Interviewer: Which surface of the target does the binder cover?

Designer: A patch where a helix lies beside strands and neighbouring loops, on an Lrp/AsnC family transcriptional regulator. All structures and binding outcomes here are computed predictions, not assay measurements.

Interviewer: The target sequence is: MLDSKDKKIMEILQQDASITIRALADRIELTQTPCRERMITLTQNNYMRGPVMLLNKNKLNLHITTFVMIKMCDHYHERNEKLIAEITRMPEVIEFHRTTGICDYVMQVVASDMQHYADIYAHMVKHAGEHCSITTSLSLLELKSTTHLPLSNIG

The starting binder, with 90 residues, is: GGGEVIKLAEEVDKMLTEIQKMKDVEEKLKLIDKAAEKMEEAVKRYPIPEAITALFLIYVTKGDIMVGRSDKRIYDKIRELFRKIKAALS

Structure prediction before any mutation:
Amino acid sequence: MLDSKDKKIMEILQQDASITIRALADRIELTQTPCRERMITLTQNNYMRGPVMLLNKNKLNLHITTFVMIKMCDHYHERNEKLIAEITRMPEVIEFHRTTGICDYVMQVVASDMQHYADIYAHMVKHAGEHCSITTSLSLLELKSTTHLPLSNIG
Amino acid sequence: GGGEVIKLAEEVDKMLTEIQKMKDVEEKLKLIDKAAEKMEEAVKRYPIPEAITALFLIYVTKGDIMVGRSDKRIYDKIRELFRKIKAALS
């Protein structure tokens, strides 16, 4: 069960995981040992994992971000399972969701340039076949992107 | 200038119309590559959202050609963008 100090630990770590145990403990008004014990418990109970580095897409020449919606015209389970598996294996697909509403699936794709995206798109269309409607949108401006979760209203 | 971008878009539109009449994939790929090159030139001169989106959709069309697929709705979207480019730069 999470208490206010657990939430504070997670809030601080999701913003800066390189903080020292001493500095973190000071911020949440604990000594280092109980602070370390809370961090271990949060990790063991799968509330958090890491640390990992966040990478700069533009510095790494990943200039294309697209949002792709798929509407299946028929619902043959075997074909859908193969398409889902193929898309799930693609490292360029960084989010992939089955959704309610107008489309059946939504994904976010990252690519180096437009030719790279054309290759990704062709691969997806090949597996989706003639029985899918695929709508692709190019992100023209990234107005907000964050890994931070809102913790004020949890539990 | 804006007139040059409009002229490039008109040349690309003619190429896309020709591609829709073609059957040979290799010939389609040669022409779509030329269309992309011209549209890249237009984007360099005037990088408005409509031109960038049209260039993107030309590459999506190339992907369709590579796998033997044709989606007429993509061609219609590109032509709509050309109308918007003309309106913006007139």
């Amino acid at each position: 069960m999470l208490d206010s100090k657990d939430k504070k630990i997670m809030e601080i770590l999701q913003q800066d995981a390189s903080i020292t145990i001493r500095a973190l403990a000071d911020r949440i008004e604990l000594t280092q040992t109980p602070c370390r014990e809370r961090m271990i418990t949060l990790t063991q109970n799968n509330y958090m994992r890491g640390p990992v580095m966040l990478l700069n897409k533009n510095k790494l020449n990943l200039h294309i971000t697209t949002f792709v919606m798929i509407k299946m015209c028929d619902h043959y389970h075997e074909r859908n399972e193969k398409l889902i598996a193929e898309i799930t294996r693609m490292p360029e697909v960084i989010e992939f969701h089955r959704t309610t509403g107008i489309c059946d699936y939504v994904m976010q794709v990252v690519a180096s340039d437009m030719q790279h995206y054309a290759d990704i798109y062709a691969h997806m269309v090949k597996h989706a076949g003639e029985h899918c409607s695929i709508t692709t949108s190019l992100s023209l401006l990234e107005l907000k992107s964050t890994t931070h979760l809102p913790l004020s209203n949890i539990g | 200038g804006g007139g040059e971008v409009i002229k490039l878009a008109e040349e690309v539109d003619k190429m896309l119309t020709e591609i829709q009449k073609m059957k040979d994939v290799e010939e389609k790929l040669k022409l779509i590559d030329k269309a992309a090159e011209k549209m890249e030139e237009a984007v360099k001169r005037y990088p408005i959202p409509e031109a960038i989106t049209a260039l993107f959709l030309i590459y999506v069309t190339k992907g369709d050609i590579m796998v033997g697929r044709s989606d007429k709705r993509i061609y219609d979207k590109i032509r709509e963008l050309f109308r918007k480019i003309k309106a913006a730069l007139s």

How do they meet?

Designer: Mostly through the binder's third helix. Its Phe56 nestles among the target's Thr66, Met114, Tyr117, Thr136, Ser137 and Leu138, while its Tyr59, Lys62 and Asp64 face the target helix.

Interviewer: The binder's Tyr46, in a loop, has no steady target contact. Does Y46F do anything to binding?

Designer: Yes, it is predicted to strengthen it, so this becomes the working design. Phe46 also stays clear of the target, so contacts don't explain the gain.

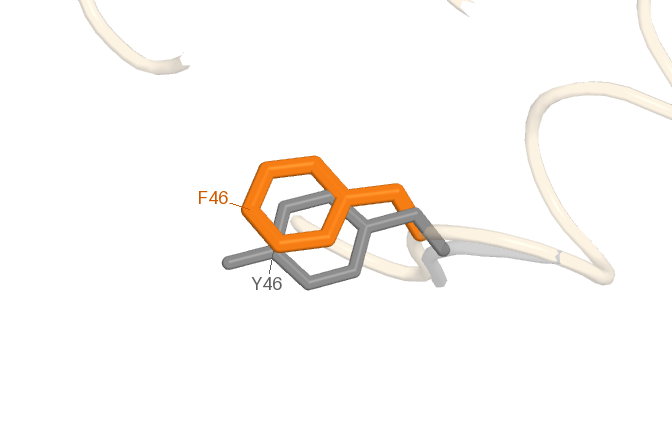
Y46F, with no target residue near enough to draw; close-ups show old side chains in gray, new ones in orange and target residues in blue. Throughout, dashed lines are the polar contacts of just the one model drawn; the text follows the consensus of the predictions, so the two can differ.

Interviewer: Thr17, in the binder's first helix, also lacks target contacts. What does T17D do to affinity?

Designer: It raises predicted affinity, and the working design keeps it. Asp17 gains no contact, so any benefit from the added negative charge is presumably indirect.

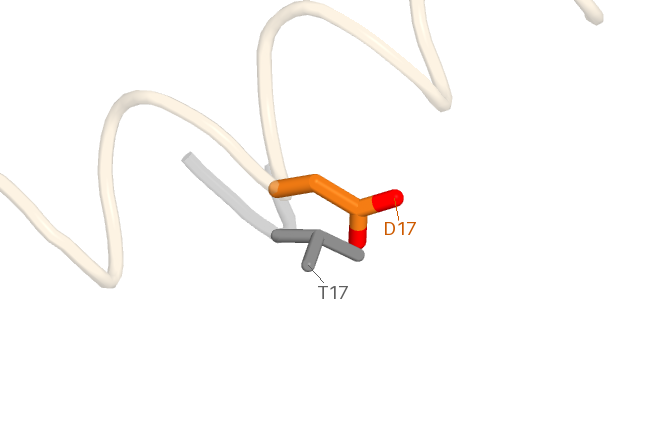
T17D, with no target residue nearby.

Interviewer: Arg79, in the binder's fourth helix, has no lasting hold on the target. Is R79K worth pursuing?

Designer: Not for binding, which is predicted to stay about the same, so Arg79 remains. Lysine preserves the charge and likewise finds no partner.

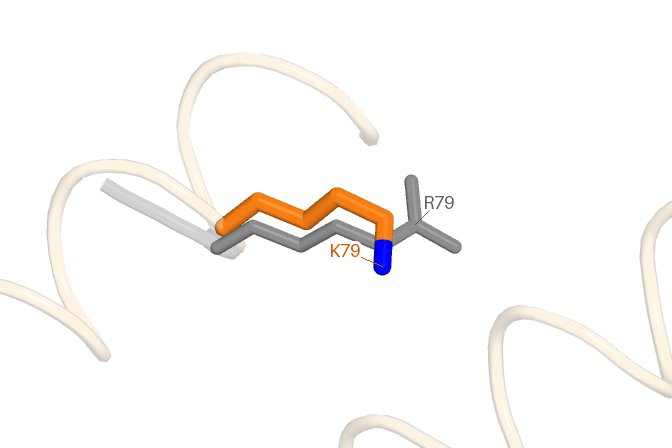
R79K, with no target residue in range.

Interviewer: Gly1, at the binder's tip, makes no steady contact. Would I regret ordering G1S?

Designer: Not really; modelled binding is essentially unchanged. Ser1 doesn't engage the target either, and the working design stays as it is.

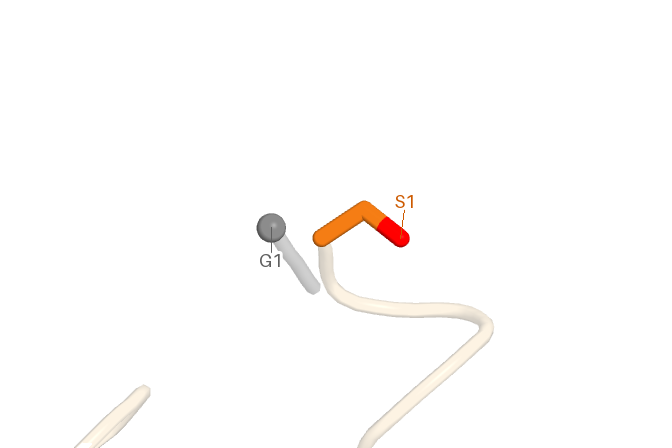
G1S, with no target residue close enough to show.

Interviewer: Arg45, in the binder's second helix, is also off the interface. Should R45K be avoided?

Designer: Not necessarily; it is predicted to be neutral, though it isn't kept. It exchanges one positive side chain for another without adding contacts.

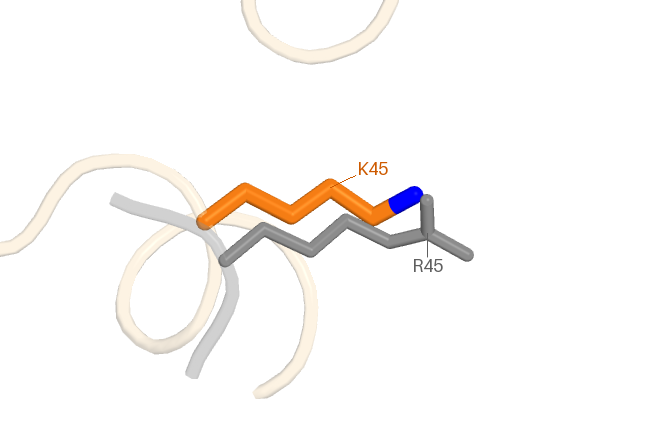
R45K, with no target residue alongside.

Interviewer: The binder's Lys62 lies against the target's Gln115 and hydrogen-bonds to it. Briefly, what is the expected effect of K62R?

Designer: It is expected to diminish binding, so Lys62 stays. Arg62 only grazes Gln115, and the hydrogen bond disappears. The charge is the same, so arginine's broader tip probably fits less well.

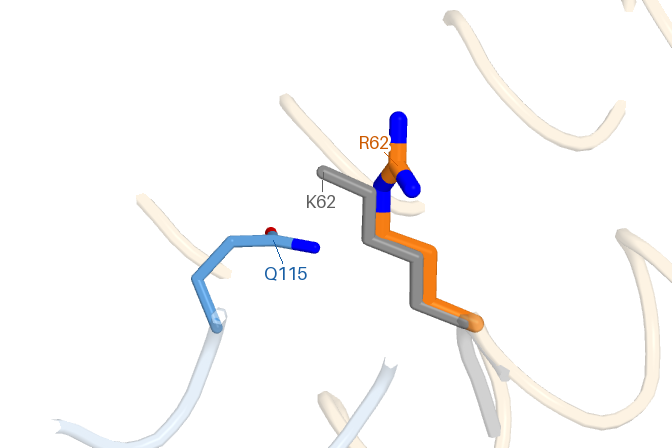
K62R beside the target's Gln115.

Interviewer: The binder's Tyr59 rests on the target's Met114, Gln115 and Ala118. Does Y59R affect binding at all?

Designer: Yes, it weakens predicted binding greatly and is dropped. Arg59 still meets Met114 and hydrogen-bonds to Gln115, but leaves Ala118, and Lys62 loses its own bond to Gln115. New contacts elsewhere apparently can't replace a flat ring covering this patch.

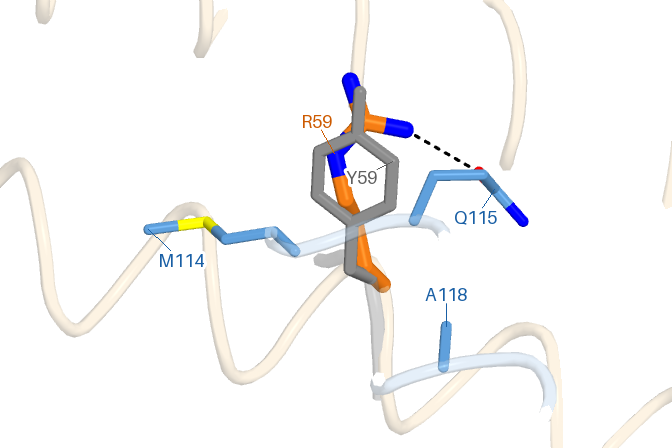
Y59R with the target's Met114, Gln115 and Ala118.

Interviewer: Arg69, in a binder loop, lies on the target's Val125 and hydrogen-bonds to the backbone of its Gly129. What does R69L do to affinity?

Designer: Predicted affinity falls sharply, with no reliable placement of the binder, so Arg69 stays. Leucine is shorter and has no side-chain hydrogen-bond donor, so it probably can't secure the target's loop.

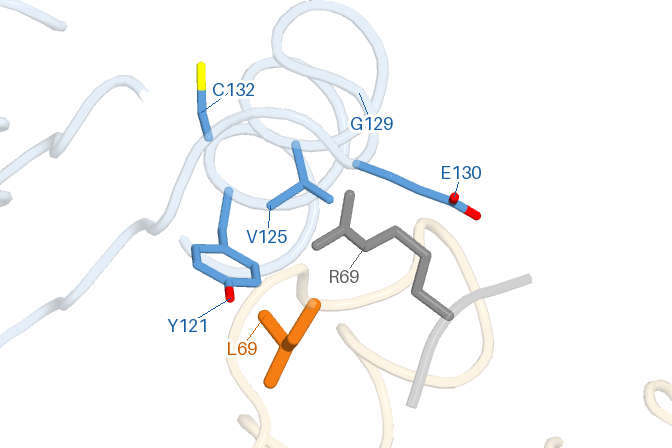
R69L, overlaid on the earlier design's pose, with the target's Tyr121, Val125, Gly129, Glu130 and Cys132.

Interviewer: In the working design, the binder's Asp64 only brushes the target's Tyr121 and Val125. Is D64E worth pursuing?

Designer: No, it is predicted to bind far worse. Glu64 does pack against Tyr121 and hydrogen-bond to it, but the binder's Phe56 loses the target's Ser137. The longer side chain may nudge the helix out of position. Asp64 stays.

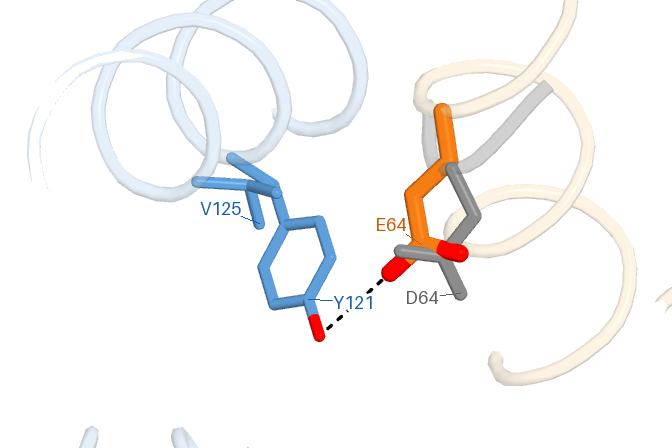
D64E near the target's Tyr121 and Val125.

Interviewer: The binder's Leu55 touches the target's Met114, Phe56 fills its pocket between helix and strands, and Tyr59 covers Met114, Gln115 and Ala118. Would I regret ordering L55V, F56M and Y59R together?

Designer: Probably; predicted binding gets far worse, and none is kept. No trustworthy pose emerges. Losing two rings and shortening Leu55 plausibly strips the hydrophobic centre, but Y59R is already damaging alone, so the other two can't be judged.

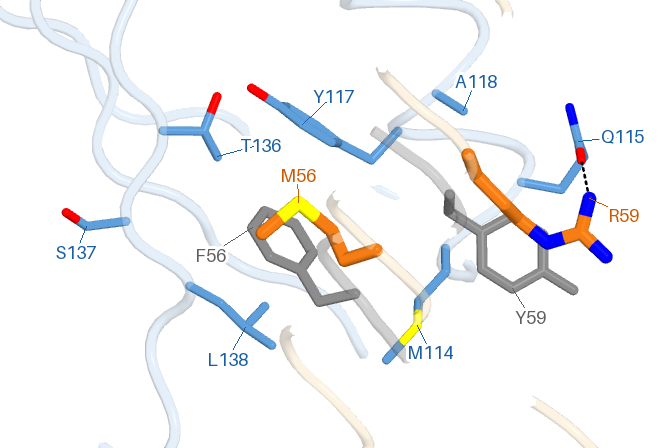
F56M and Y59R with the target's Met114, Gln115, Tyr117, Ala118 and Thr136 to Leu138.

Interviewer: Start again from Leu55 on Met114, Phe56 in its pocket and Asp64 skimming Tyr121 and Val125. Should the combination of L55Y, F56W and D64N be avoided?

Designer: Yes, modelled binding drops steeply, and the working design stands. All three keep the same target neighbours, so contacts don't explain it. The larger side chains at 55 and 56 may crowd the site, but no mutation is isolated.

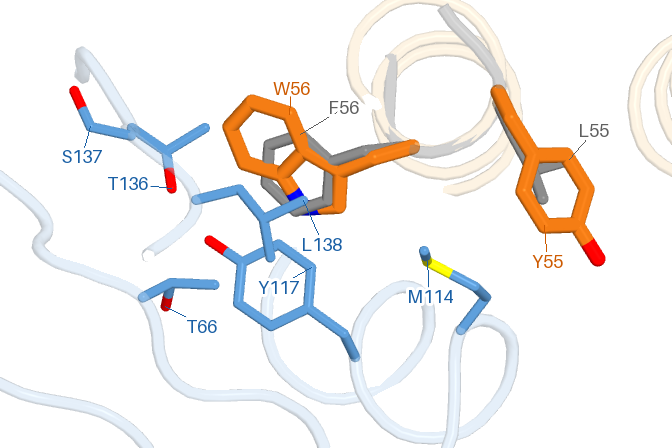
F56W and L55Y with the target's Thr66, Met114, Tyr117 and Thr136 to Leu138.

Interviewer: Back to Tyr59, on the target's Met114, Gln115 and Ala118. In short, what should I expect from Y59K?

Designer: Much weaker predicted binding, so it is set aside. Lys59 leaves Met114 and scarcely reaches the other two, and Lys62 again loses its hydrogen bond. Despite small gains elsewhere, a thin, charged chain seems a poor substitute for the ring.

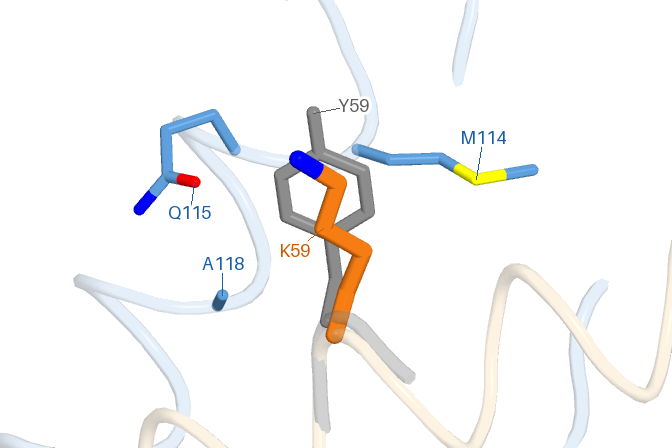
Y59K with the target's Met114, Gln115 and Ala118.

Interviewer: The binder's Val60 sits against the target's Tyr121 and Thr136. Does V60I do anything to binding?

Designer: Not really, it's neutral in the prediction, and Val60 stays. Ile60 additionally reaches the target's Tyr117, and Asp64 settles against Tyr121. There seems to be room for an extra carbon but no reward for it.

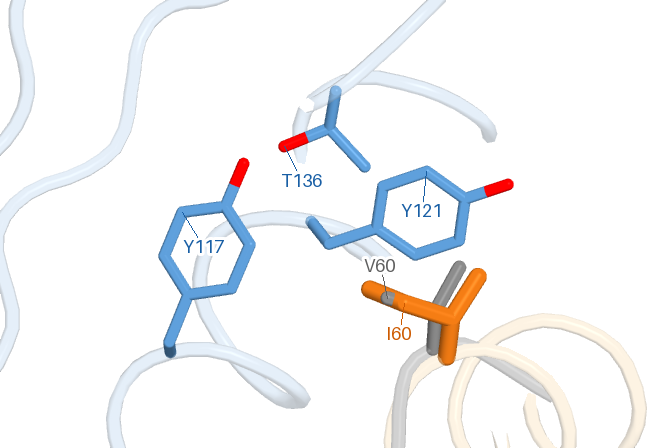
V60I among the target's Tyr117, Tyr121 and Thr136.

Interviewer: Ile74, in the binder's fourth helix, lightly touches the target's Tyr121. What does I74N do to affinity?

Designer: It lowers computed affinity greatly and leaves the pose uncertain, so Ile74 remains. So slight a contact hardly explains that. Isoleucine may support the binder's own hydrophobic core, where polar asparagine would fit badly.

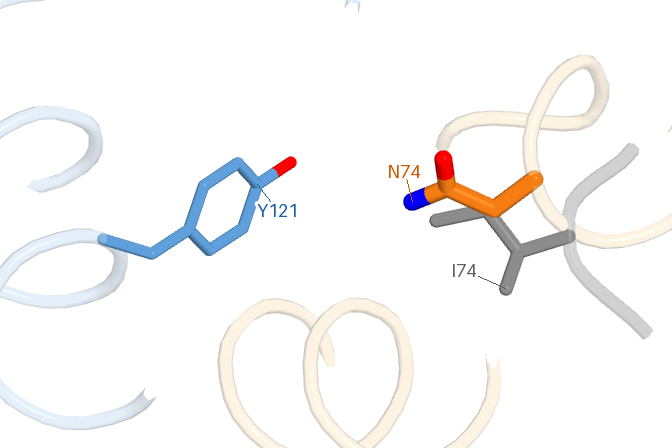
I74N near the target's Tyr121.

Interviewer: Take Tyr59 again, over Met114, Gln115 and Ala118. Is Y59L worth pursuing?

Designer: No, it is predicted to bind far worse, and Tyr59 stays. Leu59 holds only Met114. Some contacts appear elsewhere, but the binder's Lys62 loses its bond to Gln115, Ile52 loses Leu140, and Val67 loses Ala122. Hydrophobicity alone seems insufficient. All three single replacements cost the Lys62 bond, suggesting the ring also helps position that pair.

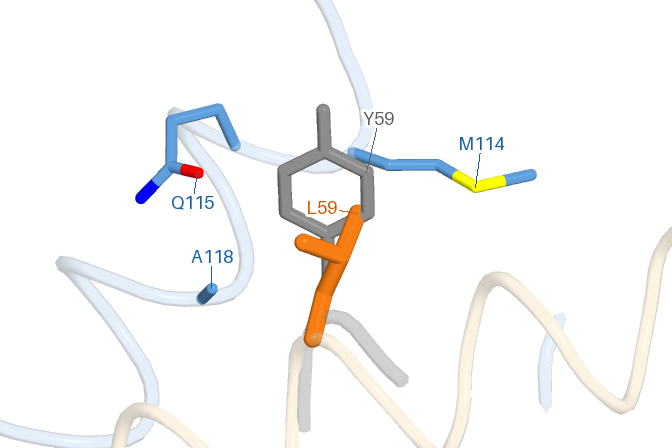
Y59L with the target's Met114, Gln115 and Ala118.

Interviewer: The binder's Gly1 and third-helix Thr61 have no steady target contacts, and Asp64 grazes Tyr121 and Val125. Would I regret ordering G1S, T61V and D64N together?

Designer: No, predicted binding improves, and all three enter the working design. Asn64 packs against Tyr121, while Ser1 and Val61 make no steady contact. A short, neutral amide may suit that aromatic neighbour, or valine may steady the binder's fold. G1S alone is neutral, but the credit can't be assigned.

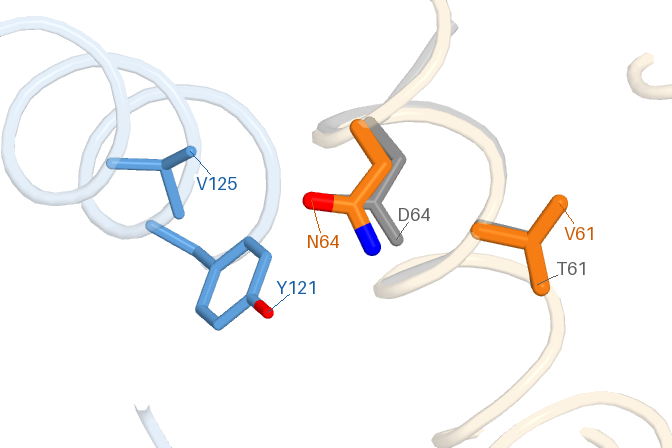
D64N and T61V with the target's Tyr121 and Val125.

Interviewer: Lys62 still packs against the target's Gln115 and hydrogen-bonds to it. Should K62Q be avoided?

Designer: Yes, predicted binding drops sharply, so Lys62 stays. Gln62 keeps a hydrogen bond but loses the packing, and new bonds from Asn64 and Arg69 don't compensate. Since arginine also loses the packing, lysine's long, slender shape probably matters.

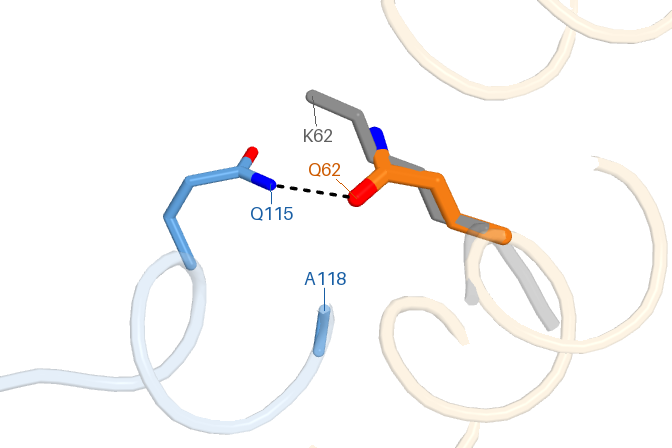
K62Q with the target's Gln115 and Ala118.

Interviewer: Which design is best overall?

Designer: The one carrying G1S, T17D, Y46F, T61V and D64N. It is predicted to bind far better than the start, with a confidently modelled interface. Its sequence is: SGGEVIKLAEEVDKMLDEIQKMKDVEEKLKLIDKAAEKMEEAVKRFPIPEAITALFLIYVVKGNIMVGRSDKRIYDKIRELFRKIKAALS

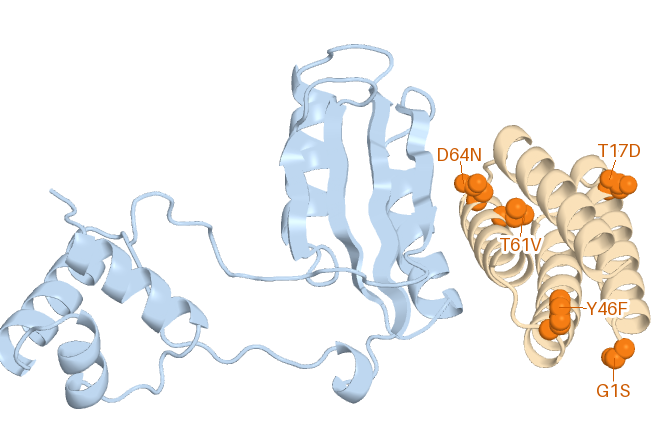
The final complex, with the target in pale blue, the binder in pale orange and side chains that differ from the start as orange spheres.

Interviewer: What does this target want from a binder?

Designer: The predictions favor a hydrophobic centre on the third helix: Phe56 between the target's helix and strands, Leu55 on Met114, Ile52 on Leu140, and valine or isoleucine at 60. Tyr59 supplies a broad ring across Met114, Gln115 and Ala118, with Lys62 holding Gln115. Further along, short Asn64 meets Tyr121, Met66 and Val67 cover Ala122, and Arg69 reaches the backbone of Gly129. Phe46 and Asp17 help without touching the target.

They disfavor replacing Tyr59 with a charged or aliphatic side chain, arginine or glutamine at 62, glutamate at 64, leucine at 69 and asparagine at 74. Changing 55 and 56 looks risky, though that evidence comes only from combinations. Extra contacts are no guarantee of better predicted binding.